Fitting a nanobody to ribosomal protein L7Ae

The site on Bacillaceae ribosomal protein L7Ae poses an awkward chemical problem: methionine, proline and tyrosine lie among acidic and basic side chains. A binder has to cover nonpolar surface without stripping water from charges it cannot pair. Here the binder is a 126-residue nanobody.

Target sequence: MGKYLNLIGLAYRARKVSLGEDSILQDIRSRKATLVLIANDASGNTRKRLTDKCNSYDIPYRIVGSRQELSHALGKEDRVAVSVKDEGFAKKLMQLIND

Starting nanobody: QVQLQESGGGLVQAGGSLRLSCAASGGTISRYNMAWFRQAPGKAREFAAGIWSVFGVTDYEDSVKGRFTISRDNAKNTMYLQMNSLKPEDTAVYYCAADRRKNGRFKELIGEIPYWGKGTQVTVSS

In silico complex, binder last:
Amino acid sequence: MGKYLNLIGLAYRARKVSLGEDSILQDIRSRKATLVLIANDASGNTRKRLTDKCNSYDIPYRIVGSRQELSHALGKEDRVAVSVKDEGFAKKLMQLIND
Amino acid sequence: QVQLQESGGGLVQAGGSLRLSCAASGGTISRYNMAWFRQAPGKAREFAAGIWSVFGVTDYEDSVKGRFTISRDNAKNTMYLQMNSLKPEDTAVYYCAADRRKNGRFKELIGEIPYWGKGTQVTVSS
Repeated sequence: MGKYLNLIGLAYRARKVSLGEDSILQDIRSRKATLVLIANDASGNTRKRLTDKCNSYDIPYRIVGSRQELSHALGKEDRVAVSVKDEGFAKKLMQLIND
Repeated sequence: QVQLQESGGGLVQAGGSLRLSCAASGGTISRYNMAWFRQAPGKAREFAAGIWSVFGVTDYEDSVKGRFTISRDNAKNTMYLQMNSLKPEDTAVYYCAADRRKNGRFKELIGEIPYWGKGTQVTVSS
């Protein structure tokens, strides 16, 4: 299990993430999102909608993991993406994903 | 609008070091995601190292991790690539690149990057 997945779990328990496409899009539009993570097996439509919105609002994103891995890290089911709403978590996640 | 110029390339023996510079004009580098790409003869241009404007997070291709360090000096409006422990396989033209609008990883976005330098040759002899 990648170290970034453990950190996603911590960010969730700290109430620093949003789940669900509508909530994530709202976080992007309001610039509350500091990083958006998208599963590599997300549908083409979902990936395009989220990445286009991130680019429009200058929000970094990473396409990483699978729906199963993200859902497991969150203790949830059927999660395709996560919005991170904390700069400290976002910076560390980007570093772990890039390493 | 931003213009990029590389310098610092040259001939070096294997195991040696070089520092490449990418001076920017017409734009402030702290507002750009910036990267180094390289192209060996007869090969596709490939990502080597990147630095994002958000948080200053860096990324490296596996073949250069631990040997190359990307950095920037915002006061000089210049990005650097410190290349240590050079190998003949590092021989390539090195290009600096910049993009303000795309926020994914550079290696996934190479065809969409609008600003490129003219390149600087690095040759590593055995």

All structures and changes in binding are predictions, not measurements. Numbering runs sequentially along each chain rather than by an antibody scheme. A script chooses the substitutions, and each candidate is made from and compared with the parent, the best design so far.

At the start, the nanobody's CDR2 lies against a target helix that includes Lys91 and Met94, while CDR3 reaches the region around target Tyr61.

The first candidate is Lys102→Leu + Gly104→Leu, in CDR3. Lys102 only grazes target Asn55, and Gly104 brushes target Tyr61 and Arg62. In this variant, the predicted interaction is strengthened. Leu102 rests on target Asp58 and Ile59, while Leu104 finds no lasting partner. Added packing at 102 is a plausible reason, though the substitutions are not separated. Both carry forward.

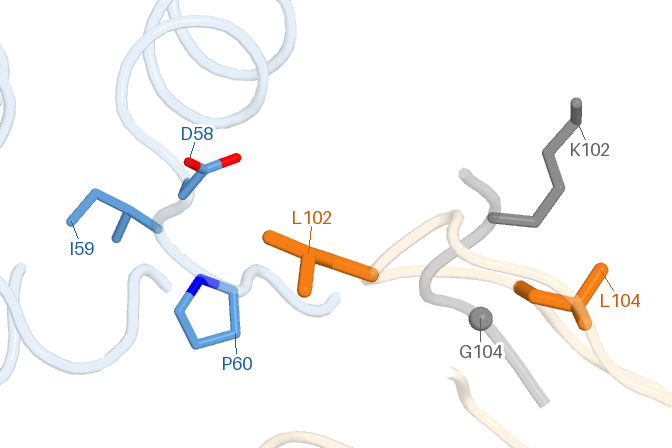
Lys102→Leu + Gly104→Leu near target Asp58, Ile59 and Pro60, with the old binder laid onto the new pose, old side chains gray, new ones orange and target residues blue. In every panel, a dashed line is a polar contact in that particular model; the description keeps to bonds found in a majority of the models.

Next is Val57→His + Asp59→Thr + Leu102→Asp. In CDR2, Val57 touches target Met94 and Gln95, and Asp59 touches target Asn98; Leu102 lies on target Asp58 and Ile59. The candidate is predicted to perform far worse than the parent. No reliable binding mode emerges. Replacing nonpolar contacts with polar groups, including an acid beside target Asp58, could be responsible, but the blame cannot be divided.

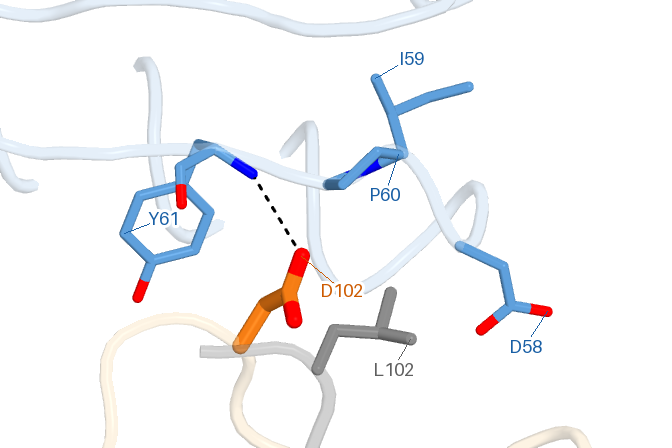
Leu102→Asp beside target Asp58, Ile59, Pro60 and Tyr61.

Arg101→Pro + Leu109→Asn changes two CDR3 residues that have no persistent contact with the target. The computed result is a large regression from the parent, with no trustworthy placement. Contacts do not explain this; either substitution might disturb the loop's own shape.

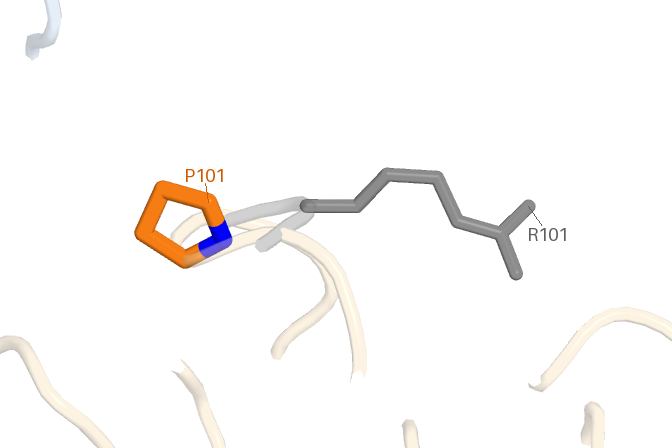
Arg101→Pro overlaid on the parent's pose, with no target residue near enough to draw.

Trp52→Thr + Asn103→Val involves both loops. Trp52 in CDR2 skims target Arg62 and Asn98, while Asn103 in CDR3 leans on target Tyr61 and hydrogen-bonds to its backbone and to Arg62. Applied to the parent, the pair is predicted to strongly disfavor binding. The complex becomes uncertain. Valine's side chain cannot hydrogen-bond, which may matter, although the threonine could also contribute.

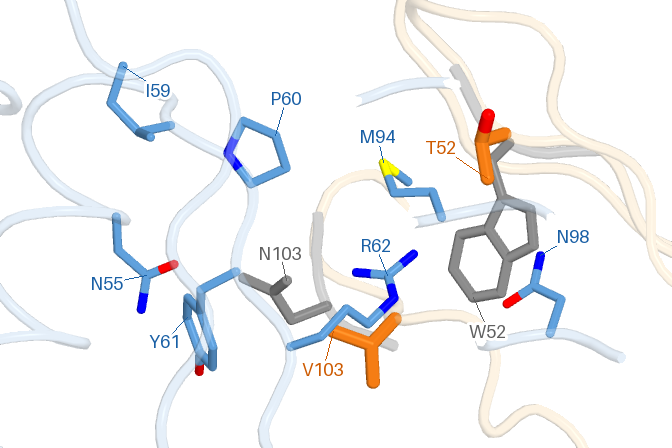
Trp52→Thr + Asn103→Val on the parent's pose, with target residues including Tyr61, Arg62 and Asn98.

Ser53→Arg + Val54→Ser + Val57→Ile falls within CDR2. Ser53 has no regular partner, Val54 sits on target Pro60, and Val57 on target Met94 and Gln95. Against the parent, this variant wins on predicted affinity. Arg53 forms a salt bridge with target Asp58, Ser54 touches Met94 as well as Pro60, and Ile57 adds target Lys91 to the valine's contacts. Charge pairing and wider packing may both help, and all three substitutions enter the parent together.

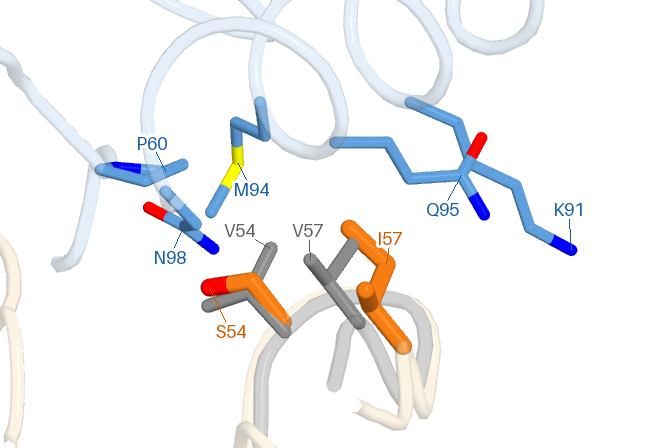
Val54→Ser + Val57→Ile against target Pro60, Lys91, Met94, Gln95 and Asn98.

Asn103→Ile replaces a residue that now simply rests against target Tyr61. The modelled effect on binding is strongly negative, and the nanobody has no convincing position. A branched hydrocarbon seems a poor substitute for the small polar amide, even beside an aromatic ring.

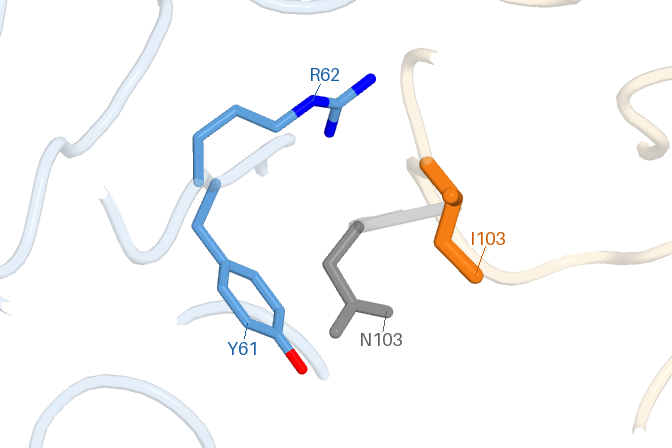
Asn103→Ile on the parent's pose, beside target Tyr61 and Arg62.

Phe55→Leu alters the CDR2 residue nestled among target Thr34, Glu87, Ala90, Lys91 and Met94. In this variant, the computed interaction is weakened. Leucine retains Glu87, Ala90 and Lys91 but loses Thr34 and Met94, and binder Ser54 also loses Met94. The smaller side chain probably covers this patch less completely than the ring.

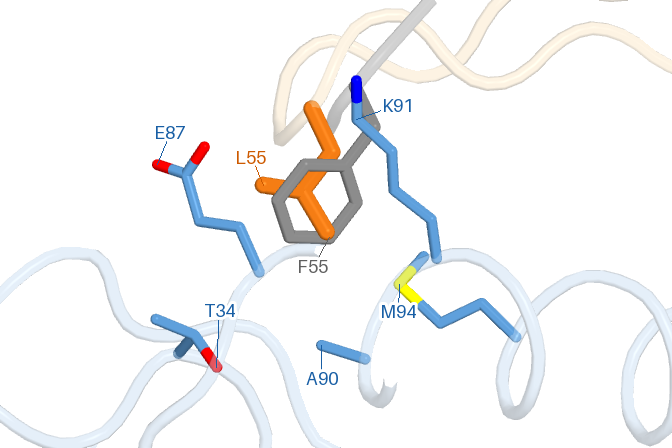
Phe55→Leu among target Thr34, Glu87, Ala90, Lys91 and Met94.

In Arg53→His + Leu102→Met, the outgoing arginine pairs with target Asp58. The leucine lies along target Asp58 through Tyr61, its backbone hydrogen-bonding to Tyr61's backbone and to Arg62. The candidate is expected to perform far worse than the parent. No dependable complex is found. Histidine is shorter than arginine and mostly neutral, and methionine is more flexible than leucine, so either could be costly.

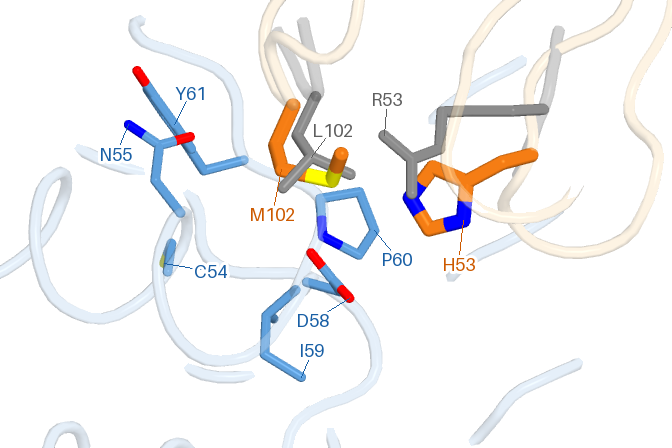
Arg53→His + Leu102→Met near target Cys54, Asn55 and Asp58 through Tyr61.

Phe55→Asp returns to the ring that contacts target Thr34, Glu87, Ala90, Lys91 and Met94. The prediction is a steep regression from the parent, leaving the binding geometry unresolved. Aspartate likely both forfeits the ring's packing and brings a negative charge close to Glu87.

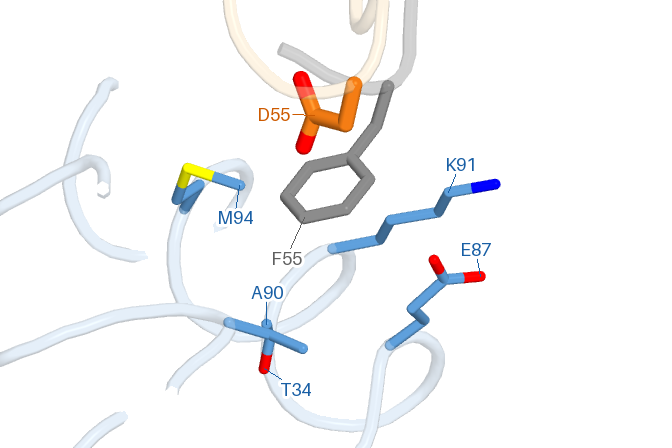
Phe55→Asp with target Thr34, Glu87, Ala90, Lys91 and Met94.

Trp52→Asn exchanges a CDR2 side chain that now lies against target Asn98. Applied to the parent, it is predicted to favor binding. Asn52 makes only glancing contact with target Arg62 and Met94, so direct contacts do not explain the gain. Removing bulk may let neighboring residues settle. The substitution is kept.

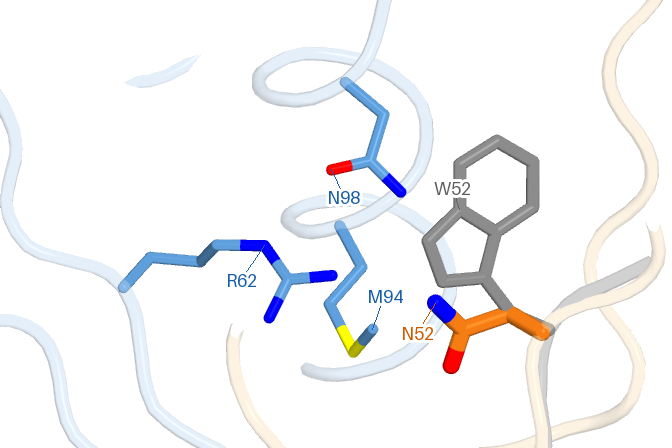
Trp52→Asn near target Arg62, Met94 and Asn98.

Ser54→Gly changes the CDR2 residue touching target Pro60 and Met94. Against the parent, this variant loses heavily on predicted affinity. Gly54 holds no stable contact, although binder Phe55 picks up target Thr34 and binder Leu102 picks up target Asn55. Valine and serine both reach Pro60, so having no side chain may leave a gap or loosen the loop.

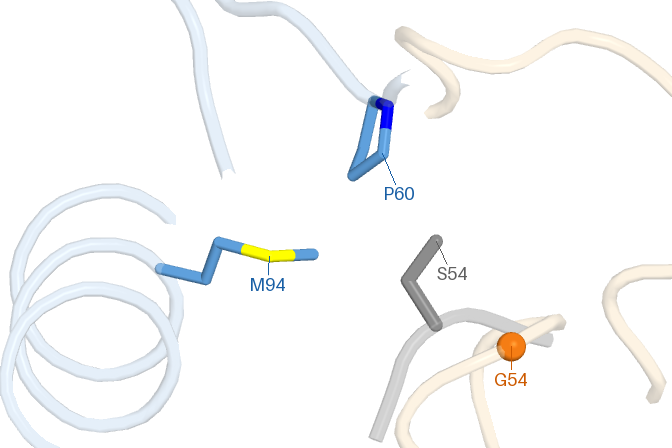
Ser54→Gly beside target Pro60 and Met94.

Asn103→Tyr puts an aromatic ring where the CDR3 amide meets target Tyr61. Its computed effect on binding is sharply negative. No credible bound arrangement results, perhaps because the position has too little room for a ring.

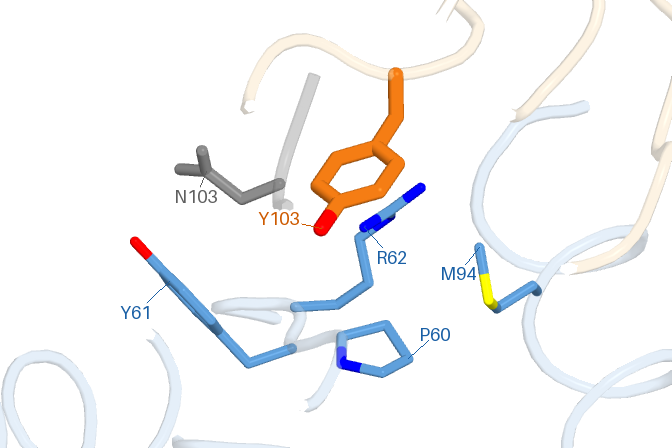
Asn103→Tyr on the parent's pose, with target Pro60, Tyr61, Arg62 and Met94.

Asn103→Asp puts a carboxylate at that same contact with target Tyr61. In this variant, the modelled interaction is strengthened. Asp103 keeps the packing and adds a hydrogen bond to Tyr61. It has nearly asparagine's shape and is a stronger hydrogen-bond acceptor, which may explain why it suits a place that isoleucine and tyrosine do not. This becomes the parent.

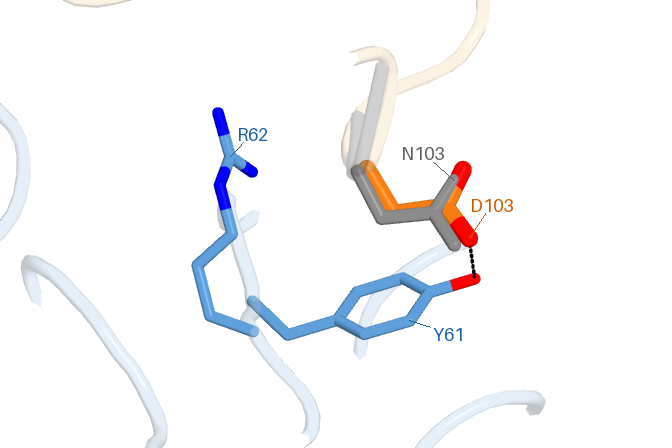
Asn103→Asp next to target Tyr61 and Arg62.

Phe55→Ile replaces the ring now lying on target Glu87, Ala90, Lys91 and Met94. The candidate is predicted to perform much worse than the parent, and it cannot be placed with confidence. Isoleucine is hydrophobic, but presumably lacks the reach and flat face that this helix accommodates.

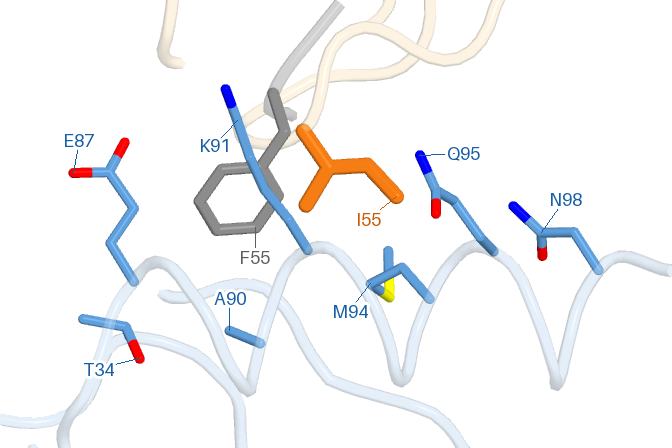
Phe55→Ile with target residues including Glu87, Ala90, Lys91 and Met94.

Leu104→Pro affects a CDR3 residue whose backbone now hydrogen-bonds to target Arg62. The modelled result is a major regression from the parent, without a well-defined complex. Proline restricts backbone angles and may bend the loop away from the geometry that bond requires.

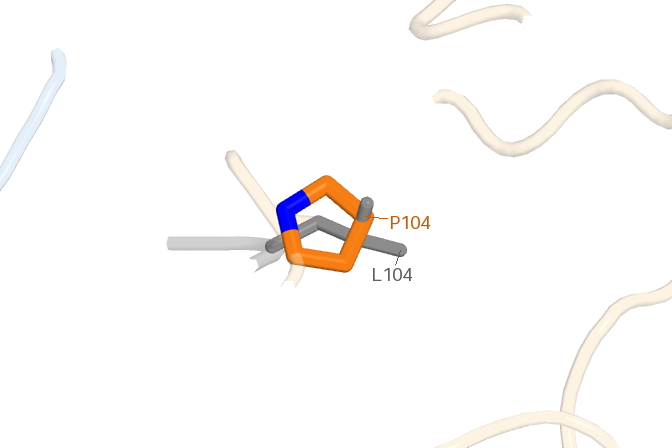
Leu104→Pro overlaid on the parent's pose, with no target residue within drawing range.

Arg53→Thr + Leu102→Tyr + Asp103→Tyr spans both loops. Arg53 pairs with target Asp58; Leu102 covers target Asn55 and Asp58 through Tyr61, with a backbone hydrogen bond to Arg62; and Asp103 touches and hydrogen-bonds to Tyr61. Applied to the parent, the set is expected to strongly disfavor binding. The pose is unreliable. Threonine cannot make the salt bridge and tyrosine at 103 fares badly alone, so several causes are plausible.

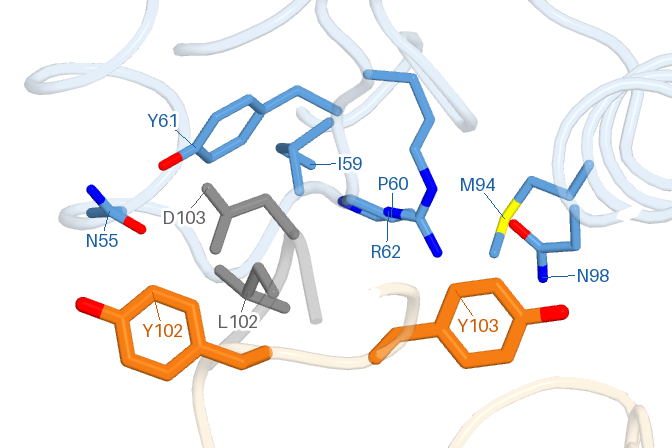
Leu102→Tyr + Asp103→Tyr on the parent's pose, with target residues including Asn55, Ile59, Pro60, Tyr61 and Arg62.

Phe55→Leu comes up again, now in a parent carrying Asn52 and Asp103, where the ring contacts target Glu87, Ala90, Lys91 and Met94. The variant loses by a wide margin on computed affinity. This time no clear binding mode survives. Reduced coverage is again the likely cause, with a cost that apparently depends on the surrounding sequence.

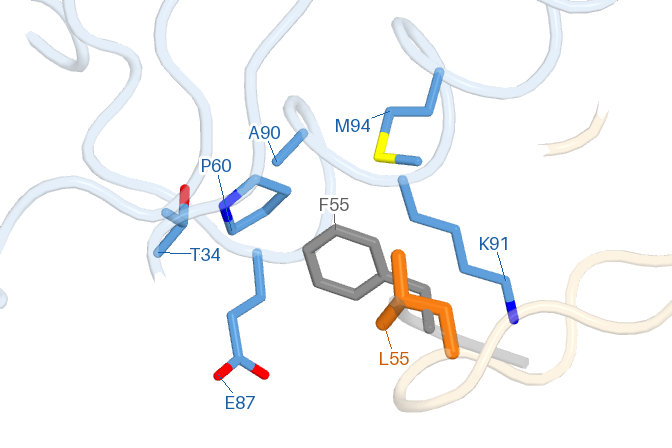
Phe55→Leu on the parent's pose, near target Thr34, Pro60, Glu87, Ala90, Lys91 and Met94.

Leu102→Phe enlarges the CDR3 residue that lies across target Asn55 and Asp58 through Tyr61 and bonds through its backbone to Arg62. The predicted effect on binding is strongly negative. Phenylalanine keeps all of these except Asn55, while binder Arg105 loses its hydrogen bond to the backbone of target Ile97. The ring may shift the loop, though these modest contact changes only partly explain so large a drop.

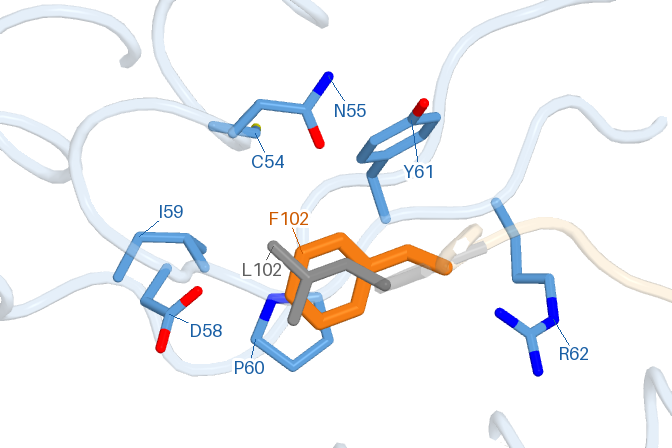
Leu102→Phe against target Cys54, Asn55 and Asp58 through Arg62.

The best design overall carries Trp52→Asn + Ser53→Arg + Val54→Ser + Val57→Ile + Lys102→Leu + Asn103→Asp + Gly104→Leu. It is predicted to bind far better than the starting nanobody, and its interface is modelled with confidence.

Final sequence: QVQLQESGGGLVQAGGSLRLSCAASGGTISRYNMAWFRQAPGKAREFAAGINRSFGITDYEDSVKGRFTISRDNAKNTMYLQMNSLKPEDTAVYYCAADRRLDLRFKELIGEIPYWGKGTQVTVSS

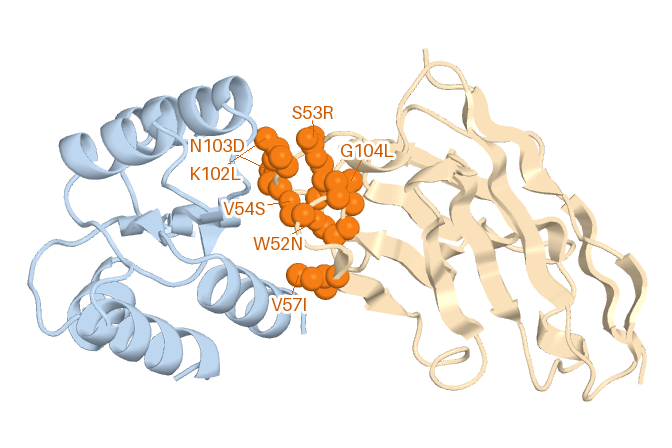
The whole final complex, with the target pale blue, the binder pale orange and side chains that differ from the start as orange spheres.

Against this target, the predictions favor nonpolar packing from both loops, supported by well-placed polar groups. In CDR2, that means Phe55 on target Glu87, Ala90, Lys91 and Met94, with Ile57 extending along the helix to Gln95. A small side chain at binder position 54 covers target Pro60, and Arg53 pairs with target Asp58, although the gain from Arg53, Ser54 and Ile57 is known only for the group. At 52, asparagine is preferred to tryptophan.

In CDR3, the predictions favor Leu102 along the target's Asp58 to Tyr61 stretch and a small hydrogen-bond acceptor, Asp103, at Tyr61. The binder backbone at 102 and 104 engages target Arg62, and binder Arg105 reaches the backbone of target Ile97 despite lying against the like-charged Arg62. The changes to avoid, on this computed evidence, are aliphatic or acidic replacements for Phe55, glycine at 54, an aromatic ring at 102, branched hydrophobic or aromatic side chains at 103, and proline at 104.